Design review: a 67-residue minibinder on a tetratricopeptide repeat protein

The binder covers a mostly helical surface with three kinds of ground: a positively charged stretch beside greasy side chains, a greasy pocket edged with arginines and aromatics, and a mixed patch that includes an aspartate. The target is a tetratricopeptide repeat protein from Bacillaceae, and the chain shown may be only one domain of it. Such repeats are pairs of helices that often serve as docking surfaces for other proteins.

Nothing here was tested at the bench. The structures are computed, and each effect was called from how a structure prediction model scored the interface.

Target sequence: MRIVDFKKSISDLSKFIYFDNNDYLREKTSNPLKLKEVIAEAENLLKTNKEDKYFLYGTIGNLYRICGEPQRAINYLNYCLSYASEEGNIRNEIVTLIRLGEALKYDKKHKEALEFFDEALNKCKANKIDAYLDFALQHKGKSLMELGKFVEAEKCFIQAFQLREFKGDPTLIDSTKQALDLVKRLKNQ
Starting binder: SRSELVWALMQILRRPLTEDEVKRFVREHFDPDDRAKFEELLRQTGGDYDVALRIFYINVNDALWLW

Structure prediction before any mutation:
């Protein structure tokens, strides 16, 4: 299998992934067997493919998180972070810190997750990279919401929403709007 | 801009696309560099325009899975 054949197989996975409104908008799968098949394809590609290791480790990590295996996700994403750091690729480091924070949150390690989101935010600011600020804030807010820190979570979502409105991406705007609606409901319980 | 291209790709890729729809999108949105990358993907996918555009989207979306 070539990397292009693998990317074909993942191009349609979004139909098997949903946000669970009854579980803090955590991403889950309606078809864990399909996601695990794709993970196995990626793991097999890693045996013979050096050029795409960052992409493959990151994809495996995210899919394991969505499949409910966050400890395995963390292992792959740590390798992904080391790979990005050794290359000096700051953008890939920022993205991977956010992905690690999400996996740690799924593993009930919310304090550590917040540390990774804050490191991602600090790297964005230190390097004047604005492209990932909304992602870091969105996922920090979701972790704070799971901890019951609703006022702090809402502040994060408002900032992410303003950034996403400036970007003009309707899918990202809607994602943050759902998070704002949820945190406001939880605040009023 | 790159962000505008990623957003445009996300909108059009919500459903399967015909060859003519993809050709029109490429003509309207891609610079020569992006067109060259797309033509290589088209060759690698055996002339499947819809799949080639979907793989192009995966390649340019560095925030994949971050929602």
């Amino acid at each position: 299998m070539r990397i292009v054949d693998f990317k074909k197989s993942i191009s349609d996975l979004s139909k098997f992934i949903y946000f669970d409104n009854n579980d803090y908008l955590r991403e889950k799968t309606s078809n864990p067997l399909k996601l695990k098949e794709v993970i196995a394809e990626a793991e097999n590609l890693l045996k013979t493919n050096k050029e795409d290791k960052y992409f493959l480790y990151g994809t495996i990590g995210n899919l394991y998180r969505i499949c409910g295996e966050p400890q395995r996700a963390i292992n792959y994403l740590n390798y992904c972070l080391s790979y990005a750091s050794e290359e000096g690729n700051i953008r890939n480091e920022i993205v991977t810190l956010i992905r690690l924070g999400e996996a740690l949150k799924y593993d009930k390690k919310h304090k550590e997750a917040l540390e990774f989101f804050d490191e991602a935010l600090n790297k964005c600011k230190a390097n004047k990279i604005d492209a990932y600020l909304d992602f870091a804030l969105q996922h920090k807010g979701k972790s704070l919401m799971e901890l019951g820190k609703f006022v702090e979570a809402e502040k994060c979502f408002i900032q992410a929403f303003q950034l996403r409105e400036f970007k003009g991406d309707p899918t990202l705007i809607d994602s943050t709007k759902q998070a704002l609606d949820l945190v406001k409901r939880l605040k009023n319980q | 801009s790159r962000s505008e291209l990623v957003w445009a790709l996300m909108q059009i890729l919500r459903r399967p696309l015909t060859e003519d729809e993809v050709k029109r999108f490429v003509r309207e949105h891609f610079d020569p560099d992006d067109r060259a990358k797309f033509e290589e993907l088209l060759r690698q996918t055996g002339g499947d325009y819809d799949v080639a555009l979907r793989i192009f989207y995966i390649n340019v979306n560095d925030a994949l899975w971050l929602w």

In the starting model, the binder's helix 4 lay over target residues V4, K7, K8, I10, S11 and F55. Its C-terminal loop, residues 62 to 67, ran past V95, I98, R99, Y132 and F135, and W67 reached F19 and T171. Helix 1 faced D169, P170 and T171. Each step below is compared with the reference, meaning the best design up to that point.

Step 1. R54→L/L66→E: the predicted effect was strongly negative, and the reference stayed as it was. In the starting model, binder R54 on helix 4 lay against target S11. L66 in the C-terminal loop sat among V95, I98 and F135, and its backbone hydrogen-bonded to H139. The model found no reliable placement for the variant, so its new contacts cannot be read. A charged glutamate probably suits that greasy pocket poorly, though the change at 54 came with it.

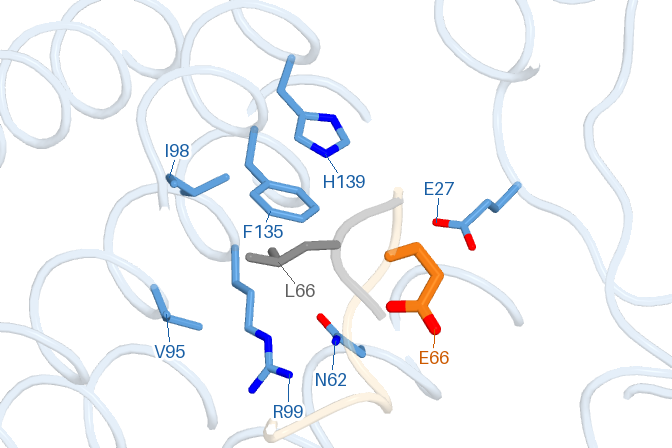
Close-up of L66→E, with the old side chain in gray, the new one in orange and target residues including V95, I98, F135 and H139 in blue. The close-ups each come from a single predicted structure, whose polar contacts are dashed; the text counts only contacts that most of the models share.

Step 2. T45→K/D62→S: again the predicted effect was strongly negative, and neither replacement was kept. T45 on helix 3 had no steady partner on the target. D62, at the start of the C-terminal loop, hydrogen-bonded to target Y132 and packed against its ring. Serine is shorter and uncharged, so it may have reached Y132 less well, but without a trustworthy pose this remains a guess.

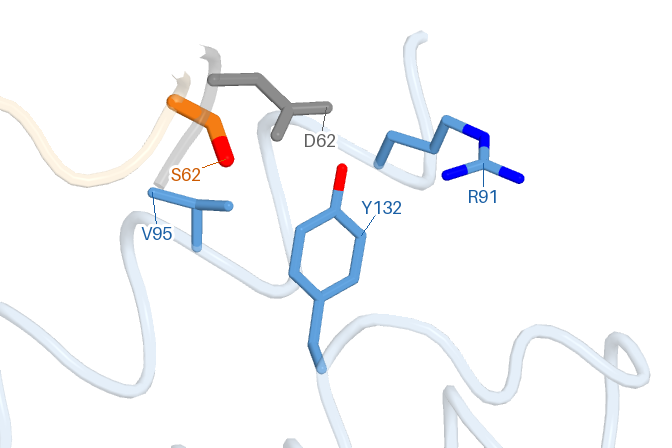
Close-up of D62→S, the variant laid onto the earlier design's pose, with target residues R91, V95 and Y132.

Step 3. V51→P/L66→M: a strongly negative predicted effect, so the reference did not change. The contacts do not show why. P51 on helix 4 still packed on target K8, as valine had. M66 kept V95, I98, F135 and the backbone hydrogen bond to H139, and added R99. Proline fits poorly within most helices, which is one possible cause.

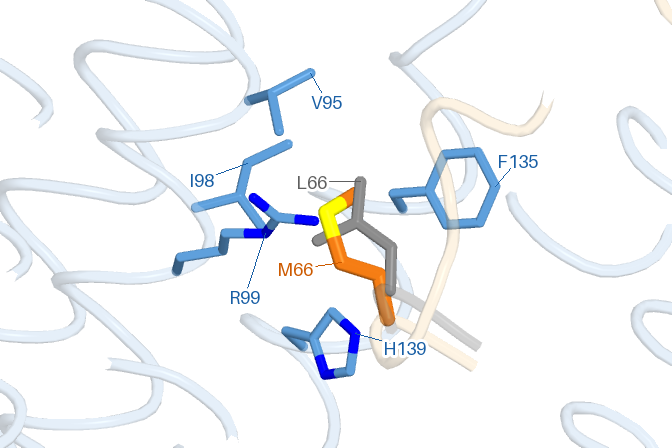
Close-up of L66→M, with target residues V95, I98, R99, F135 and H139.

Step 4. Q44→M/L66→E: the predicted effect was strongly negative, and the design was set aside. Q44 on helix 3 had packed on target V4 while its backbone hydrogen-bonded to R2. L66 had its usual place against V95, I98 and F135. No dependable pose came back for the variant. Glutamate at 66 had now failed beside two different partners, which fits the idea that a charge is unwelcome there, without proving it.

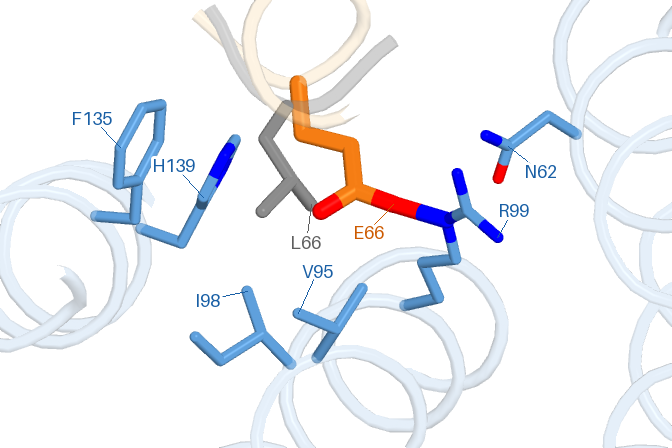
Close-up of L66→E, with target residues N62, V95, I98, R99, F135 and H139.

Step 5. S3→E/N59→D: the predicted effect was positive, and both replacements were carried forward. S3 on helix 1 had touched nothing steadily, whereas E3 packed on target A131. On helix 4, N59 had hydrogen-bonded to K7, and D59 formed a salt bridge with the same lysine. Pairing opposite charges at K7 is a likely source of the gain, but the two changes were not separated.

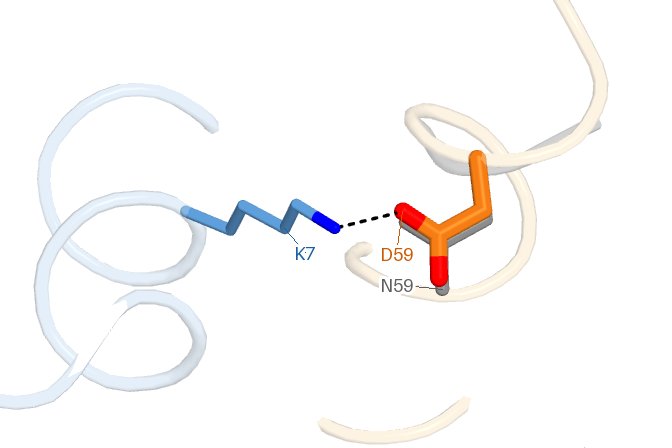
Close-up of N59→D, with target residue K7.

Step 6. M10→R/T18→S: here the predicted effect was strongly positive, and both replacements joined the reference. M10 on helix 1 had packed on target D169. R10 packed on D169, T171 and L172 and made a salt bridge with D169. Residue 18, in a loop, had no steady contact before or after. Elsewhere, R54 packed on S11, and the backbone hydrogen bond to H139 passed from L66 to W67, which gave up its bond to S175. The new charge pairing at D169 probably mattered most, though R10 was not tried alone.

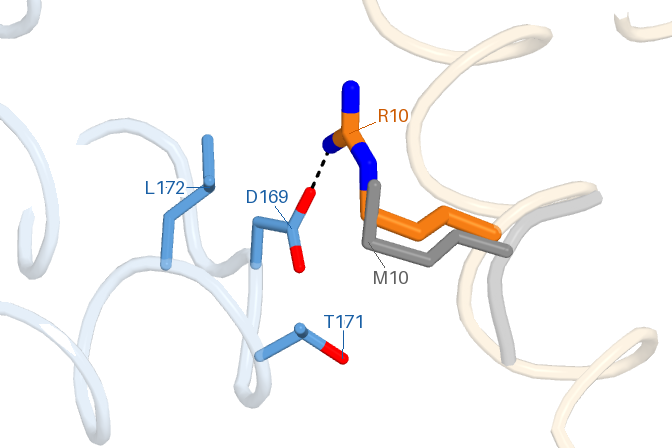
Close-up of M10→R, with target residues D169, T171 and L172.

Step 7. E3→D/L66→Y: the predicted effect was strongly negative, and the reference was retained. D3 gave up A131 for a salt bridge with target R91. Y66 left I98 and F135 and packed on I17 instead. The W7 side chain gained a hydrogen bond to the backbone of K167, and L64 packed on F135. Against that, R10 lost T171, R54 lost S11 and D62 no longer packed on Y132. Tyrosine is bulkier than leucine and may not have fitted the old pocket.

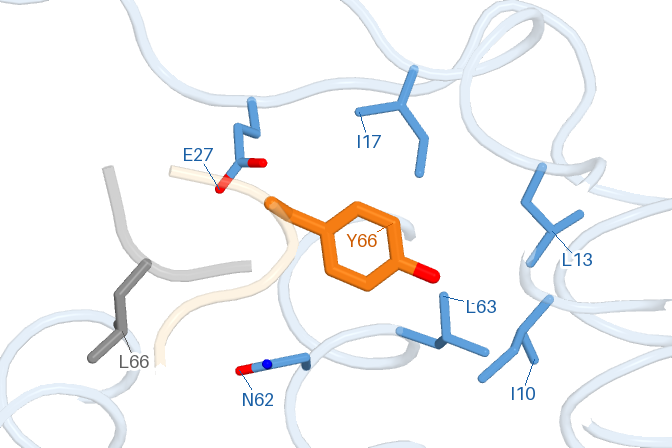
Close-up of L66→Y, the old binder laid onto the new pose, with target residues I10, L13, I17, N62 and L63.

Step 8. D59→K/A63→L: a strongly negative predicted effect, with nothing carried forward. D59 had been in a salt bridge with target K7, and A63 in the C-terminal loop had packed on Y132 and F135. The variant had no pose worth reading. Lysine at 59 would put like charges near each other, a plausible reason for the loss, but the larger side chain at 63 may have contributed.

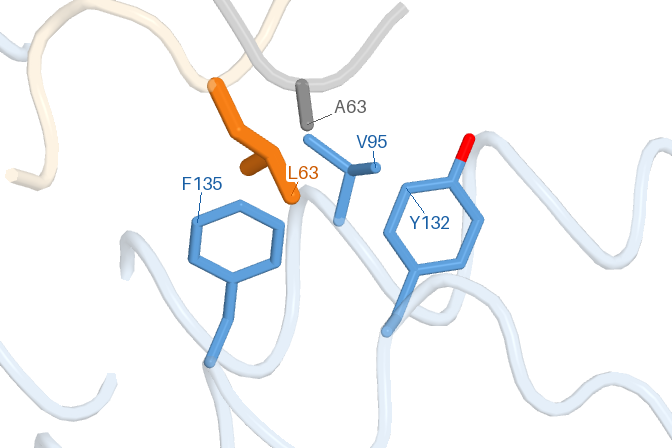
Close-up of A63→L, with target residues V95, Y132 and F135.

Step 9. R10→K/Q44→Y: the predicted effect was strongly negative, and the reference kept R10 and Q44. K10 still packed on target D169 and held the salt bridge, but lost T171 and L172. Y44 packed on R2 and V4, without the backbone hydrogen bond to R2. L66 also lost I98. Charge alone may not be enough at position 10, where arginine's larger head group touched more of the target.

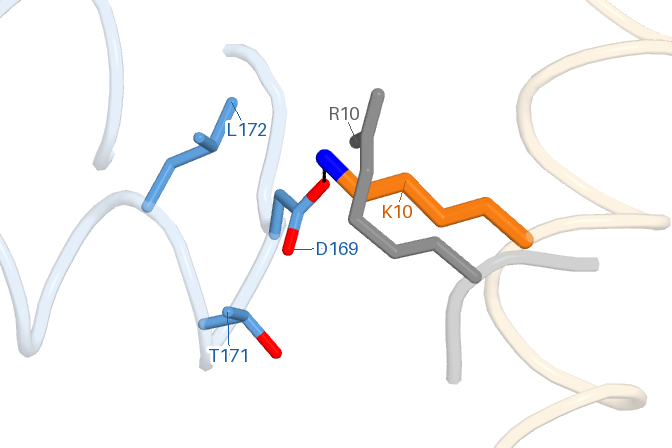
Close-up of R10→K, with target residues D169, T171 and L172.

Step 10. E3→H/I55→L: once more the predicted effect was strongly negative, and the reference stood. H3 packed on target K167 rather than A131. On helix 4, L55 kept K7 and K8 but lost V4. R10 no longer packed on D169 or L172, and R54 lost S11. Leucine is as large as isoleucine but shaped differently, which may explain the lost contact with V4. The pair cannot be untangled.

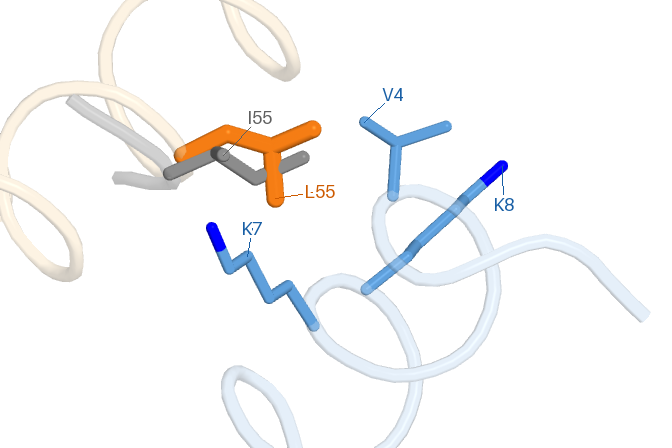
Close-up of I55→L, with target residues V4, K7 and K8.

Step 11. L64→Y/W67→Q: the predicted effect was neutral, so the reference was left alone. Both residues lie in the C-terminal loop. Y64 packed on target I10, and the backbone hydrogen bond to R99 was gone. Q67 kept F19 and the backbone bond to R164, exchanged T171 for S175 and lost the backbone bond to H139. W65 gained R99, while R10 lost T171 and L172. Gains and losses may roughly have cancelled.

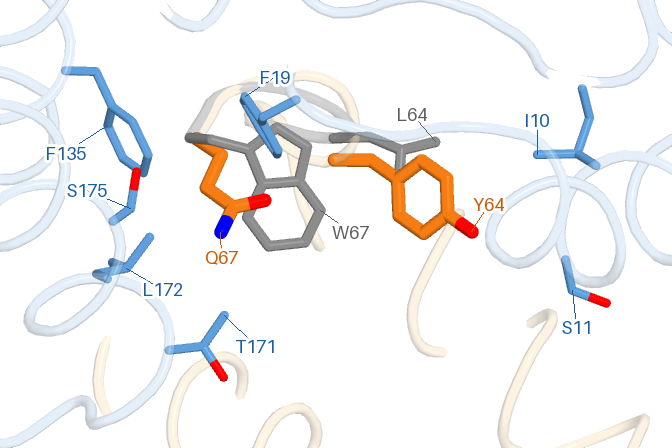
Close-up of W67→Q and L64→Y, with target residues I10, F19, F135, T171, L172 and S175.

Step 12. I55→F/D62→E: the predicted effect was strongly negative, and neither change was adopted. I55 had packed on target V4, K7 and K8, and D62 had held Y132 by a hydrogen bond and packing. The model gave no settled pose. Both new side chains are larger than the old ones, so crowding is possible, but no contacts are available to test that.

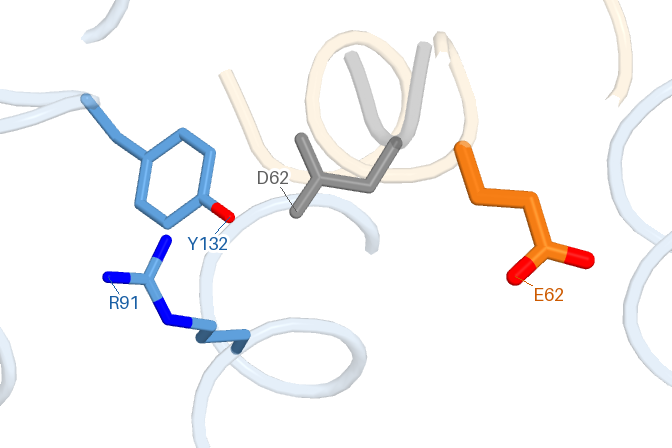
Close-up of D62→E, the variant laid onto the earlier design's pose, with target residues R91 and Y132.

Step 13. Q44→V/D62→V: a neutral predicted effect, and the reference remained in place. V44 kept both the packing on target V4 and the backbone hydrogen bond to R2. V62 lost the hydrogen bond to Y132 but packed on R91, V95 and Y132, and its backbone bonded to R99. L66 gained V95 and R99. The added packing may have made up for the lost hydrogen bond.

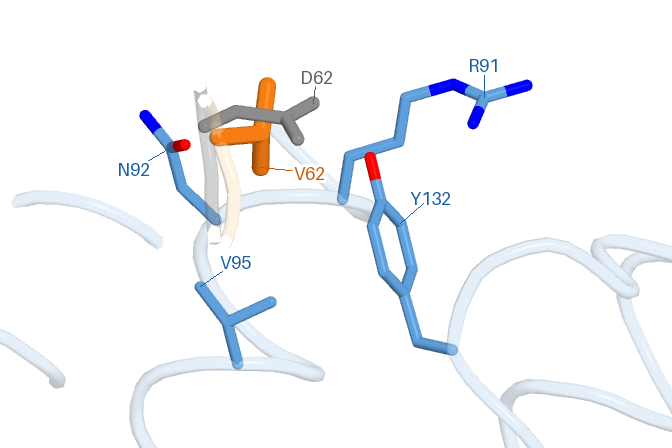
Close-up of D62→V, with target residues R91, N92, V95 and Y132.

Step 14. W7→P/Q11→R: the predicted effect was neutral, and the reference was not replaced. Both residues are on helix 1. P7 kept target D169 but lost K167. Q11 had packed on P170, while R11 made only slight contact with G168 and P170. E3 lost A131 as well. Contacts thinned without a predicted cost, so they may have counted for little.

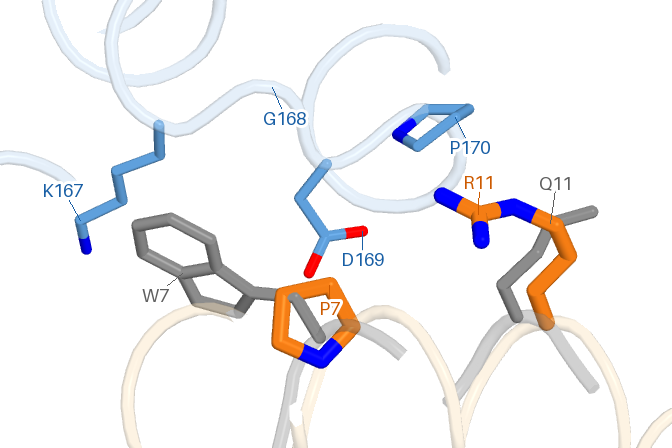
Close-up of W7→P and Q11→R, with target residues K167, G168, D169 and P170.

Step 15. E3→L/L66→F: the predicted effect was strongly negative, and E3 and L66 stayed. L3 lost A131 and only grazed K167. F66 packed on target V95, I98, R99, F135 and H139, with a backbone hydrogen bond to H139. W65 gained I17 and a backbone bond to R65, while R10 lost L172 and W67 lost its backbone bond to R164. The contacts do not explain the result, since F66 touched more of the target than L66 had.

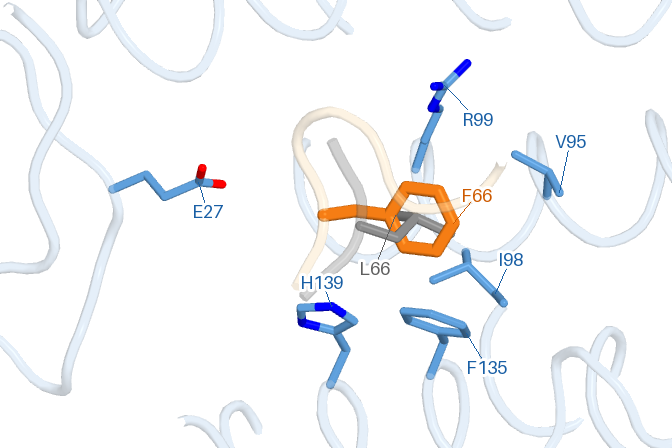
Close-up of L66→F, with target residues V95, I98, R99, F135 and H139.

Step 16. D62→W/L66→M: a strongly negative predicted effect left the reference unchanged. W62 abandoned target Y132 for F55, G58, T59 and R99, with a backbone hydrogen bond to R99. M66 kept only R99 for company. R10 lost its packing on D169 and L172, and R54 lost S11. Tryptophan is much larger than aspartate and may have pushed the loop out of place.

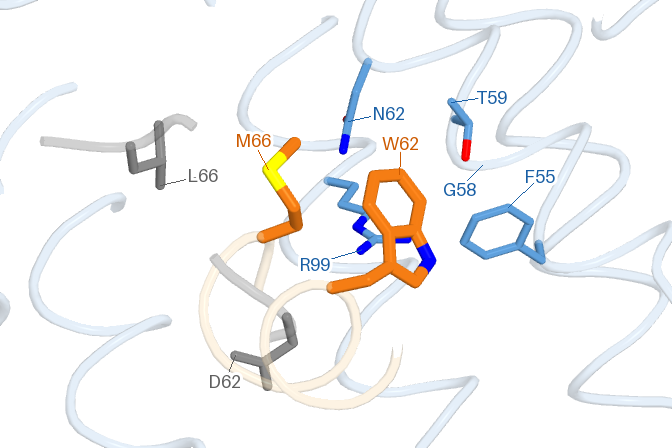
Close-up of D62→W and L66→M, the old binder laid onto the new pose, with target residues F55, G58, T59, N62 and R99.

Step 17. Q44→R/I58→Q: the predicted effect was strongly negative, and neither was kept. R44 held the same contacts as Q44, with V4 and, through its backbone, R2. On helix 4, I58 had packed on target K7, I10, S11 and F55. The Q58 side chain hydrogen-bonded to the backbone of K7 but packed only on I10. A polar side chain probably suits this greasy spot less well.

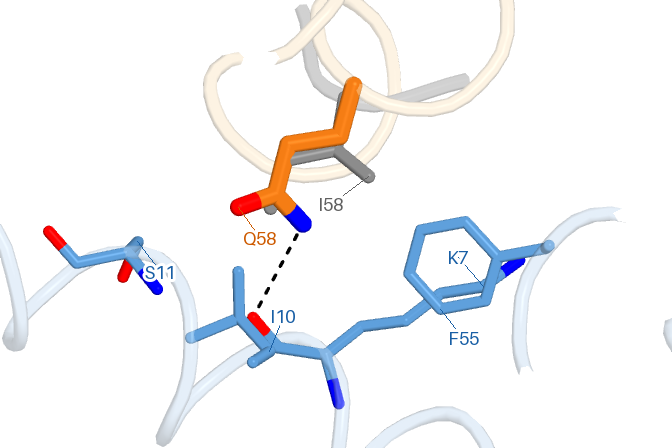
Close-up of I58→Q, with target residues K7, I10, S11 and F55.

The overall best was therefore the design from step 6, with S3→E, N59→D, M10→R and T18→S. Its predicted effect relative to the start was strongly positive.

Final binder: SREELVWALRQILRRPLSEDEVKRFVREHFDPDDRAKFEELLRQTGGDYDVALRIFYIDVNDALWLW

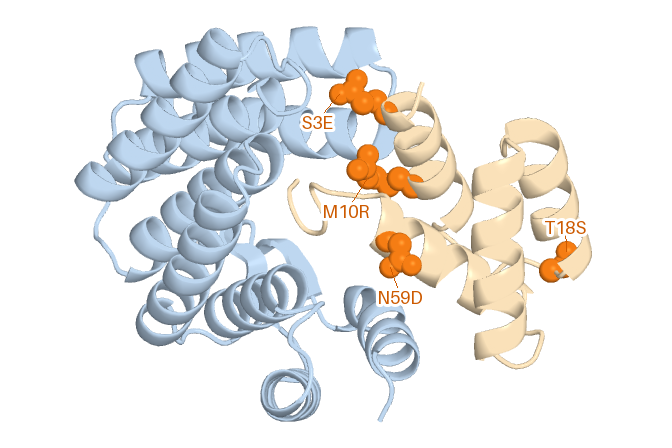
The whole final complex, target in pale blue and binder in pale orange, with the side chains that differ from the start as orange spheres.

What this target wants from a binder, as far as the predictions go, is charge placed opposite charge and greasy side chains of the right shape between. Position 10 favored arginine, facing D169, T171 and L172; lysine kept the salt bridge but came with a loss, alongside a change at 44. Position 59 favored an acid facing K7, and lysine there is best avoided.

Position 66 favored leucine against I98 and F135. Glutamate, methionine, tyrosine and phenylalanine all came with large predicted losses, always in company, and extra contacts did not rescue them. Positions 55 and 58 favored isoleucine over V4, K7, I10 and F55; leucine or phenylalanine at 55 and glutamine at 58 appeared only in failed pairs.

Position 62 worked with aspartate and seemed to tolerate valine, both of which contacted Y132, while serine, glutamate and tryptophan went with losses. At position 3, glutamate was the only replacement kept, but its touch on A131 could vanish without a predicted cost. Positions 7, 11, 64 and 67 looked more forgiving, at least in the pairs tried. Position 44 accepted valine, and its hydrogen bond to R2 comes from the backbone.

Every step changed two residues at once, so single replacements at 10, 59 and 66 would teach the most next. Whether any of these designs truly binds is still unknown.